Nanobody design against a Micromonospora DUF952 protein

The target was a DUF952 domain-containing protein from Micromonospora: MKLYHFTCSDAARLIERCGHLLPYPQVQLDGRKLVWFTDLEAPNRATLGLTSIRLHCDRMEYRVTVDVDAIRWVQYARQFTGRDRRRALSLNEAPGALPLHWLVLAEPVPVIAVERAR

The starting nanobody, numbered sequentially along its chain: QVQLQESGGGLVQTGGSLRLSCKASGRTSGIVLMAWSRQAPGKQREFVASILWSNSSAYYSGSVKGRFTVSRDNAKETVYLQMNDLKPEDSAVYYCAAVAEYYDGNNYYYKAYWGRGTQVTVSS

Computed backbone of the complex, before any changes:
């Protein structure tokens, strides 16, 4: 299945050179390392949940394309209970987010293309 | 903190084979994958092949799939690129890369390390 990851130029350069998207720890998931995807080819920033004012780069600058089977975020989040579930689901509450379009994997993911978005 | 040394490049006829090696030394404990890329004159650098350190899963670009094989020797901190059925368009400088993870107590990031490259020339 073709999936997309949006990122900035420094990260895109690393991905292009090593051929992989790399997982990063997610604070809301107690540091669990994930790679995040959307099945939307041309989402906006809010659709991806990228609403933080403290971003150091434009994460919409590059689109990375993969062809993999990933886990729907809403399905992946079912493993959490109690406080952990509340923290995980807080990611869904960003204004304008479409978490039904989010997918995850917990390992490095081979890429097929890295392209400037727009 | 990671040093990479490529070897095995040279001149070969179309249809021939070469085996490249890349030895990693220094602080290698954080390596998560190693990769090969190449750059021909006047062209952009392109991904060739990679191998994950955790499970030795290998990945290939479409242009080399079925002809090239990446492998590793865990005991020697070495990866290999076996290149078969070489074509003139495979002529390039081949670079080895290692991607290592770092955590300093506050920040988690990756660094890429590159070798100086080895020339592969395929004559027609």
């Amino acid at each position: 299945m073709k999936l997309y990851h949006f990122t900035c130029s420094d990260a895109a350069r690393l991905i292009e050179r090593c051929g992989h998207l790399l997982p990063y720890p997610q604070v809301q998931l107690d540091g669990r390392k994930l790679v995040w995807f959307t099945d939307l080819e041309a989402p906006n920033r809010a659709t991806l949940g990228l609403t933080s004012i403290r971003l150091h780069c434009d994460r919409m600058e590059y689109r990375v394309t993969v062809d993999v089977d990933a886990i729907r975020w809403v399905q992946y989040a079912r493993q959490f209970t109690g406080r952990d579930r509340r923290r995980a689901l807080s990611l869904n509450e960003a204004p304008g987010a479409l978490p039904l379009h989010w997918l995850v994997l917990a390992e490095p993911v081979p890429v097929i293309a890295v392209e400037r978005a727009r | 903190q990671v040093q990479l040394q490529e070897s095995g490049g040279g001149l070969v006829q179309t249809g021939g084979s070469l085996r490249l090696s890349c030895k990693a030394s220094g602080r290698t404990s954080g390596i998560v994958l190693m990769a090969w890329s190449r750059q021909a004159p006047g062209k952009q650098r392109e991904f060739v092949a990679s191998i994950l350190w955790s499970n030795s899963s290998a990945y290939y670009s479409g242009s080399v799939k079925g002809r090239f094989t990446v492998s590793r020797d865990n005991a020697k901190e070495t990866v290999y690129l076996q290149m078969n059925d070489l074509k003139p368009e495979d002529s390039a400088v081949y670079y080895c890369a290692a991607v290592a993870e770092y955590y300093d107590g506050n920040n988690y990031y990756y660094k890429a390390y590159w070798g100086r490259g080895t020339q592969v020339t395929v004559s027609s």

None of these binders was made or tested; all structures and binding effects are computed predictions.

The first variant combined L33->N in CDR1 with Y108->F and Y110->G in CDR3. L33 had rested on target H20, Y108 on target Y24, P25 and K33 (hydrogen-bonding to the lysine), and Y110 on target L22, P23 and Y24 (hydrogen-bonding to the P23 backbone). With these installed, the binder was predicted to be far inferior to the starting design, which remained the reference. No reliable pose emerged. Lost nonpolar surface was a plausible cause, though no single substitution could be blamed.

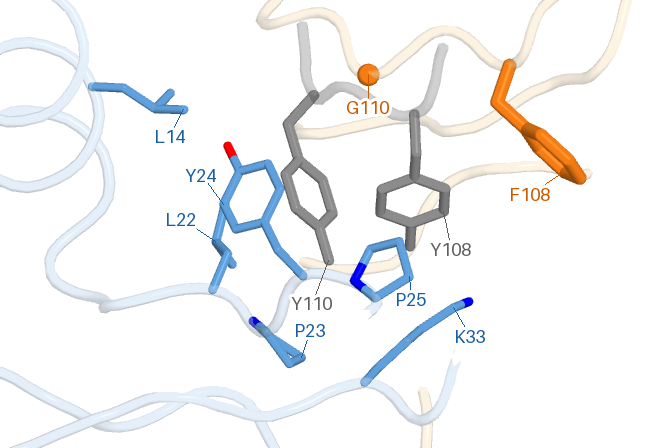
Y108->F and Y110->G overlaid on the reference pose near target L22 to P25 and K33, with old side chains gray, new ones orange and target residues blue. Only one of the repeated predictions is pictured each time, with dashes for its possible hydrogen bonds; a bond that most other predictions lack is treated as absent in the text.

S50->Q lengthened a CDR2 serine that only grazed target C18 and H20. The variant's predicted affinity fell sharply, and the model could not place it confidently. The serine's light contact may have concealed a space too tight for glutamine.

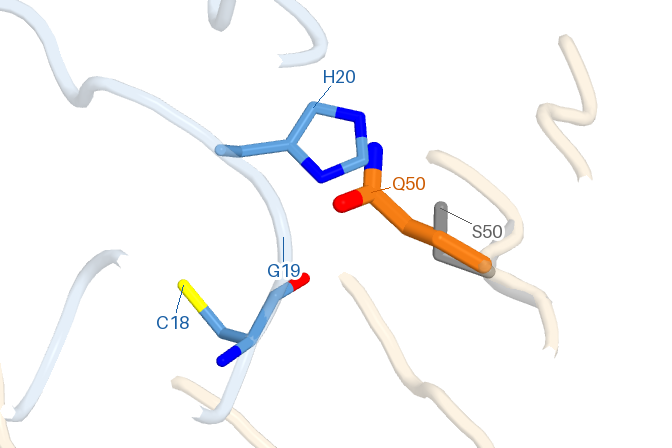
S50->Q overlaid on the reference pose beside target C18, G19 and H20.

S50->Y was paired with Y108->V and Y110->L, changing that serine and both tyrosines lying along target L22 to P25. The predictions flagged a large affinity loss, with no dependable pose. Crowding at position 50 and the removal of two rings could each have contributed.

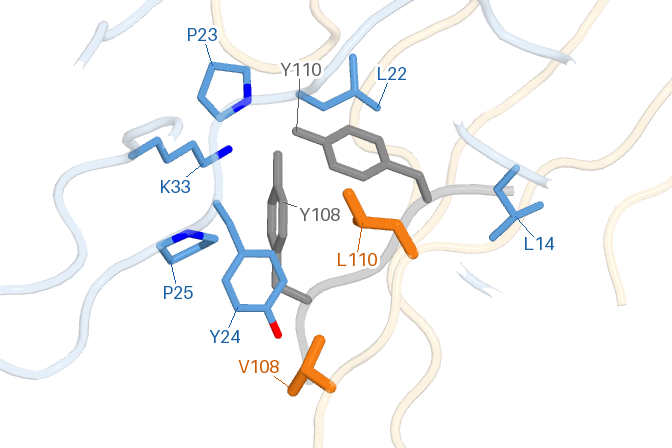
Y108->V and Y110->L near target L22 to P25 and K33.

Y59->E replaced a CDR2 tyrosine that lay against target H20 and P110. Against the reference, it was predicted to leave a much poorer binder. The complex was not confidently modelled. A flexible, charged side chain was probably a poor substitute for a flat ring against proline.

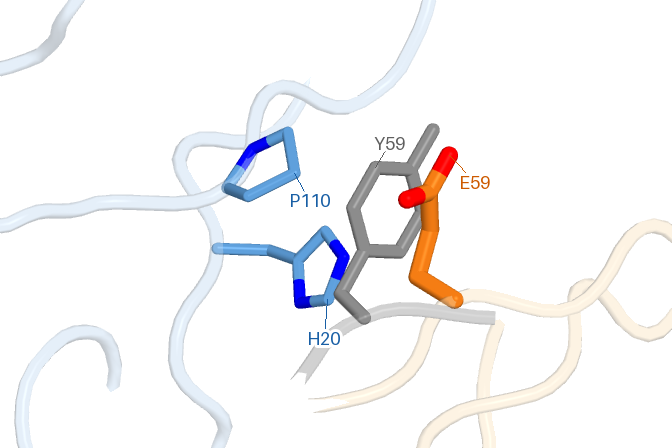
Y59->E beside target H20 and P110.

S50->D put an acid in place of the serine brushing target C18 and H20. The computed verdict was a large loss, again without a settled pose. Since neutral glutamine had also fared badly, limited room seemed the simplest explanation, perhaps compounded by burying a charge.

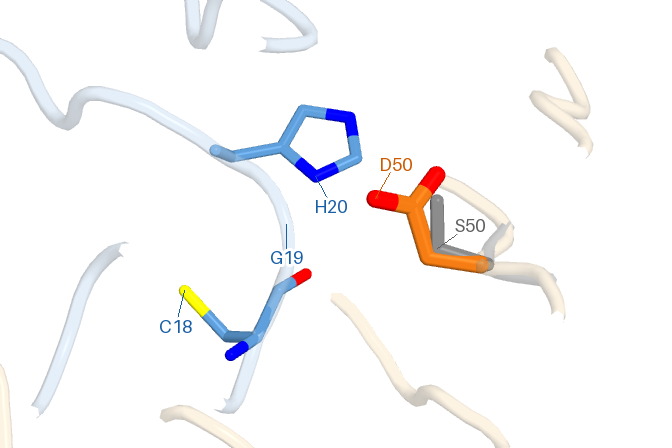
S50->D overlaid on the reference pose near target C18, G19 and H20.

Y59->H exchanged the ring on target H20 and P110 for a smaller, more polar one. With it installed, the binder was predicted to be about equivalent, and the reference stood. Histidine kept both contacts and added a hydrogen bond to the target V111 backbone. Set beside the glutamate result, this suggested that a ring mattered more here than tyrosine specifically.

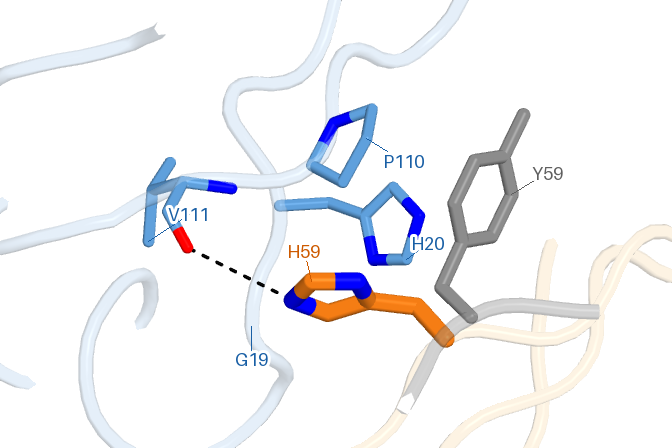
Y59->H with target G19, H20, P110 and V111.

A112->E altered a CDR3 alanine that only just reached target L14. Predicted affinity increased, and this variant became the reference. The glutamate packed against L14 and formed a salt bridge with target R17. Elsewhere, binder L52 gained contact with target H20, while binder V99 lost its packing on target C18. The gain probably came from a side chain long enough to cover the leucine and pair with the arginine.

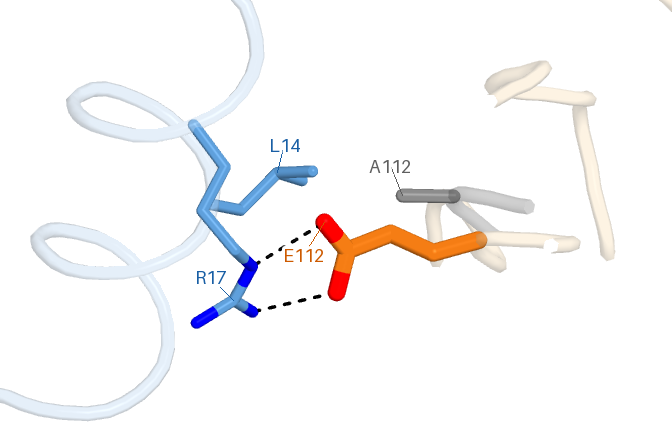
A112->E beside target L14 and R17.

L52->Q, Y108->V and Y110->D came together, replacing the CDR2 leucine on target H20 and P108 and the two tyrosines along target L22 to P25. This set was flagged for a large predicted loss of affinity. It yielded no trustworthy pose, plausibly because so much hydrophobic packing was removed at once.

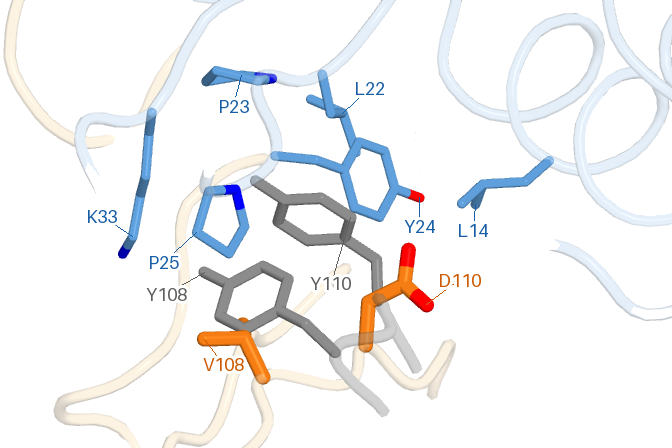
Y108->V and Y110->D overlaid on the reference pose near target L22 to P25 and K33.

Y108->F, on its own, removed the hydroxyl from the ring that lay on target Y24, P25 and K33 and hydrogen-bonded to K33. It was predicted to make a better binder than the reference and was carried forward. Phenylalanine kept the packing and gave up the hydrogen bond. That bond may not have repaid the cost of stripping water from the hydroxyl. The result also suggested that the first variant's trouble lay with its other substitutions.

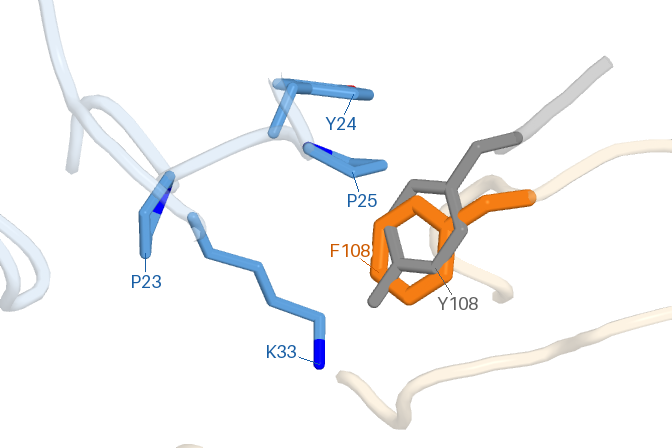
Y108->F against target P23, Y24, P25 and K33.

M34->I in CDR1, N55->S in CDR2 and N106->S in CDR3 changed residues with no persistent target contact. The computed verdict was a gain, and all three entered the reference. The new side chains made no persistent contact either, so the contacts did not explain the improvement, and no one substitution could be credited.

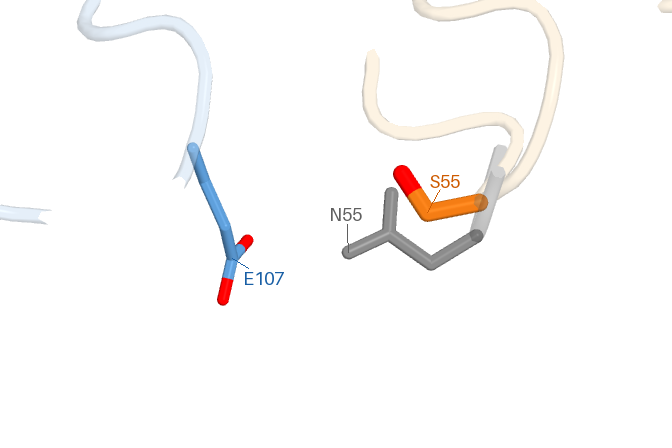
N55->S shown with target E107.

V32->I, S50->R and Y59->V followed. In the reference, V32 in CDR1 skimmed target L22, S50 now hydrogen-bonded to target H20 and the C18 backbone, and Y59 rested on target P110. With this trio installed, the binder was predicted to be much inferior. I32 only brushed target L22 and P108, and V59 stayed on P110. R50 packed against H20 and kept that hydrogen bond, but lost the one to C18. Binder L33 also came off target C18 and H20, and framework F47 came off C18. The long arginine may have pried this patch apart, although its effect was not isolated.

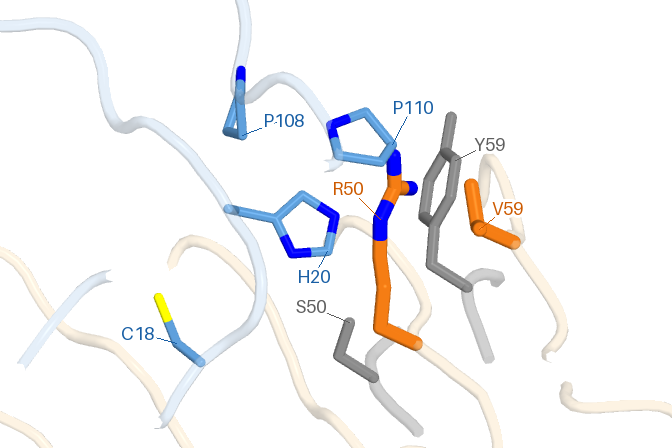
S50->R and Y59->V near target C18, H20, P108 and P110.

Y59->Q was combined with V99->M and E101->Y in CDR3. Y59 had covered target P110, V99 had lightly touched target C18 and L22, and E101 had formed a salt bridge with target K33. Predicted affinity decreased. Q59 left P110 for target G19 and a hydrogen bond to the target V111 backbone, M99 packed on target L14 and C18, and Y101 lay against K33. These contacts apparently did not make up for the lost salt bridge and proline packing.

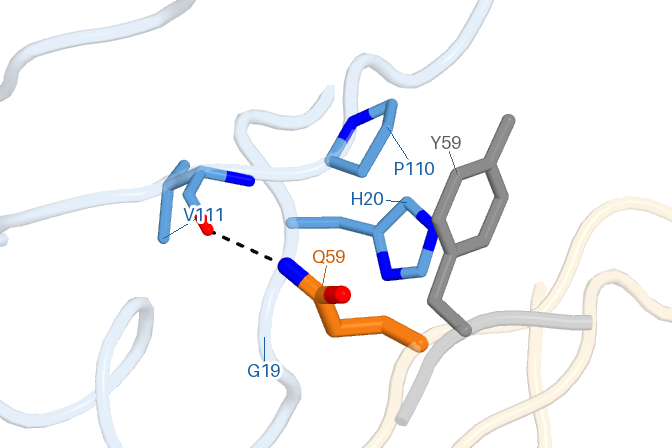
Y59->Q with target G19, H20, P110 and V111.

Another variant carried V32->L, L33->A and F108->W. V32 had grazed target L22, L33 had packed on target C18 and H20, and F108 had covered target Y24, P25 and K33. The predictions flagged a large affinity loss and gave no convincing pose. Alanine may have left a gap, or tryptophan may have been too bulky; the combination could not distinguish these.

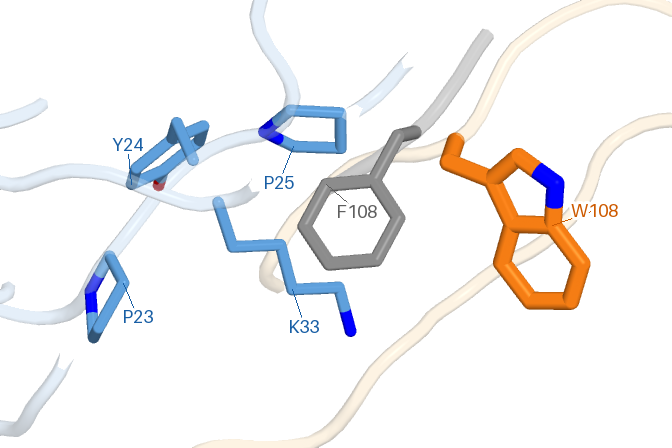
F108->W near target P23, Y24, P25 and K33.

F108->L replaced the ring on target Y24, P25 and K33 with a branched aliphatic side chain. Against the reference, it was predicted to give a poorer binder. Leucine retained only P25, and binder S50 lost its hydrogen bond to target H20. Hydrophobicity alone seemed insufficient, with a broad, flat ring needed to span the patch.

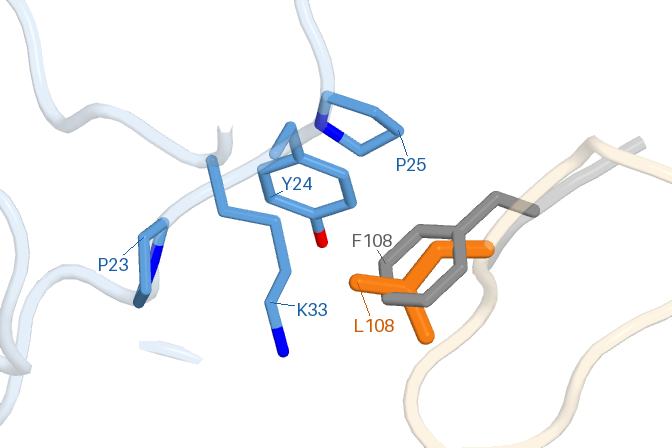
F108->L beside target P23, Y24, P25 and K33.

L33->D changed the leucine seated against target C18 and H20. The computed verdict was a large loss, and the binder had no well-defined pose. Aspartate is roughly leucine's shape but shorter and charged, so it probably sacrificed packing while bringing a carboxylate into a sheltered spot.

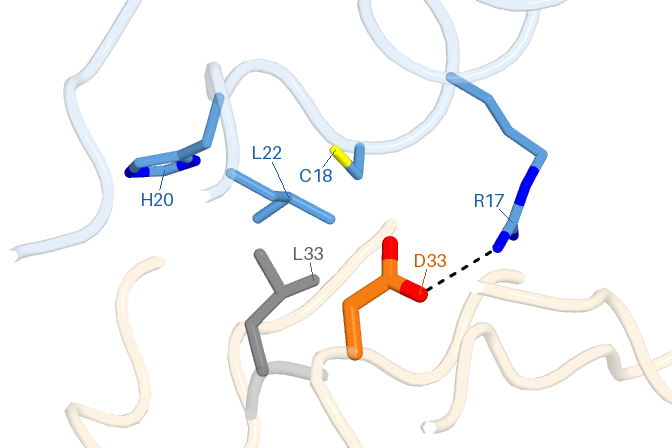
L33->D near target R17, C18, H20 and L22.

L33->F, Y59->L and Y110->I swapped aromatic and aliphatic side chains at the residues touching target C18 and H20, target P110, and target L22 to Y24, respectively. With these installed, the binder was predicted to be far inferior and could not be placed reliably. All the replacements were hydrophobic, which pointed to shape or to the loss of Y110's hydrogen bond with the target backbone.

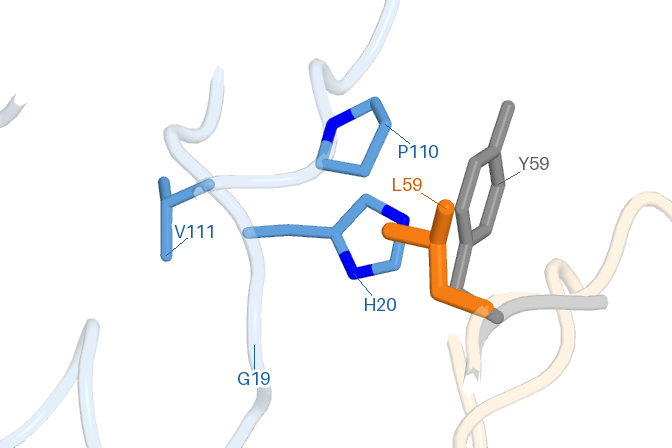
Y59->L overlaid on the reference pose near target G19, H20, P110 and V111.

L33->F alone enlarged the side chain on target C18 and H20. The variant's predicted affinity dropped sharply. Phenylalanine kept both contacts and reached target L22, and binder S37 gained a hydrogen bond to the target R17 backbone. However, binder S50 lost its bond to the target C18 backbone, and binder L52 came off target H20. The ring probably displaced its neighbors, so its added contacts came at the expense of the surrounding fit.

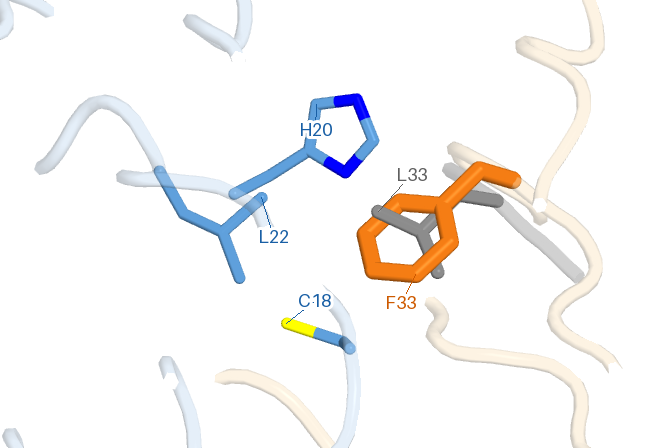
L33->F against target C18, H20 and L22.

The best design overall carried M34->I, N55->S, Y108->F, N106->S and A112->E. It was predicted to bind far better than the starting nanobody, with a confidently modelled interface.

Its sequence was: QVQLQESGGGLVQTGGSLRLSCKASGRTSGIVLIAWSRQAPGKQREFVASILWSSSSAYYSGSVKGRFTVSRDNAKETVYLQMNDLKPEDSAVYYCAAVAEYYDGSNFYYKEYWGRGTQVTVSS

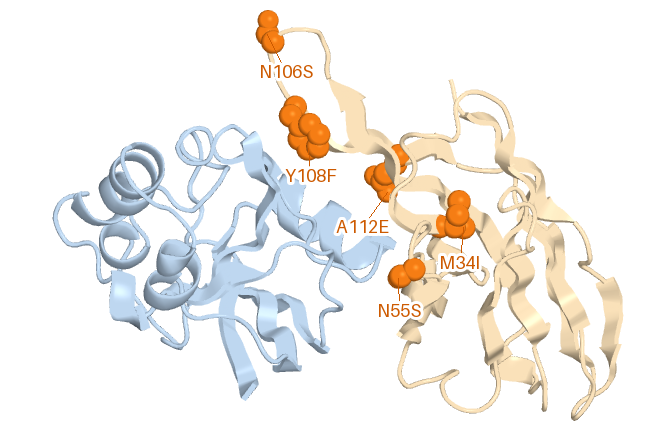
The final complex, with the target pale blue, the binder pale orange and side chains that differ from the start as orange spheres.

The predictions favored a close fit around target C18, G19 and H20, supplied by binder L33, A35, F47, S50 and L52. Position 33 did best with leucine, tolerating neither an acid nor a larger ring. Position 50 did best with serine, small enough to fit while hydrogen-bonding to target H20 and the C18 backbone; every variant with a larger residue there fared much worse.

On either side of that center, the predictions favored rings. Tyrosine or histidine at binder position 59 covered target P110. Phenylalanine at 108 spanned target Y24, P25 and K33 and outperformed both tyrosine and leucine. Binder Y110 lay along target L22 to Y24 and bonded to the P23 backbone. Every variant replacing it did badly, though it was never changed alone.

Acids were favored where they met a basic target residue: binder E112 with target R17 and, on less direct evidence, binder E101 with target K33. The changes the predictions argued against were acids at binder positions 33, 50 and 59, extra bulk near target C18 and H20, and trading the interface rings for aliphatic side chains.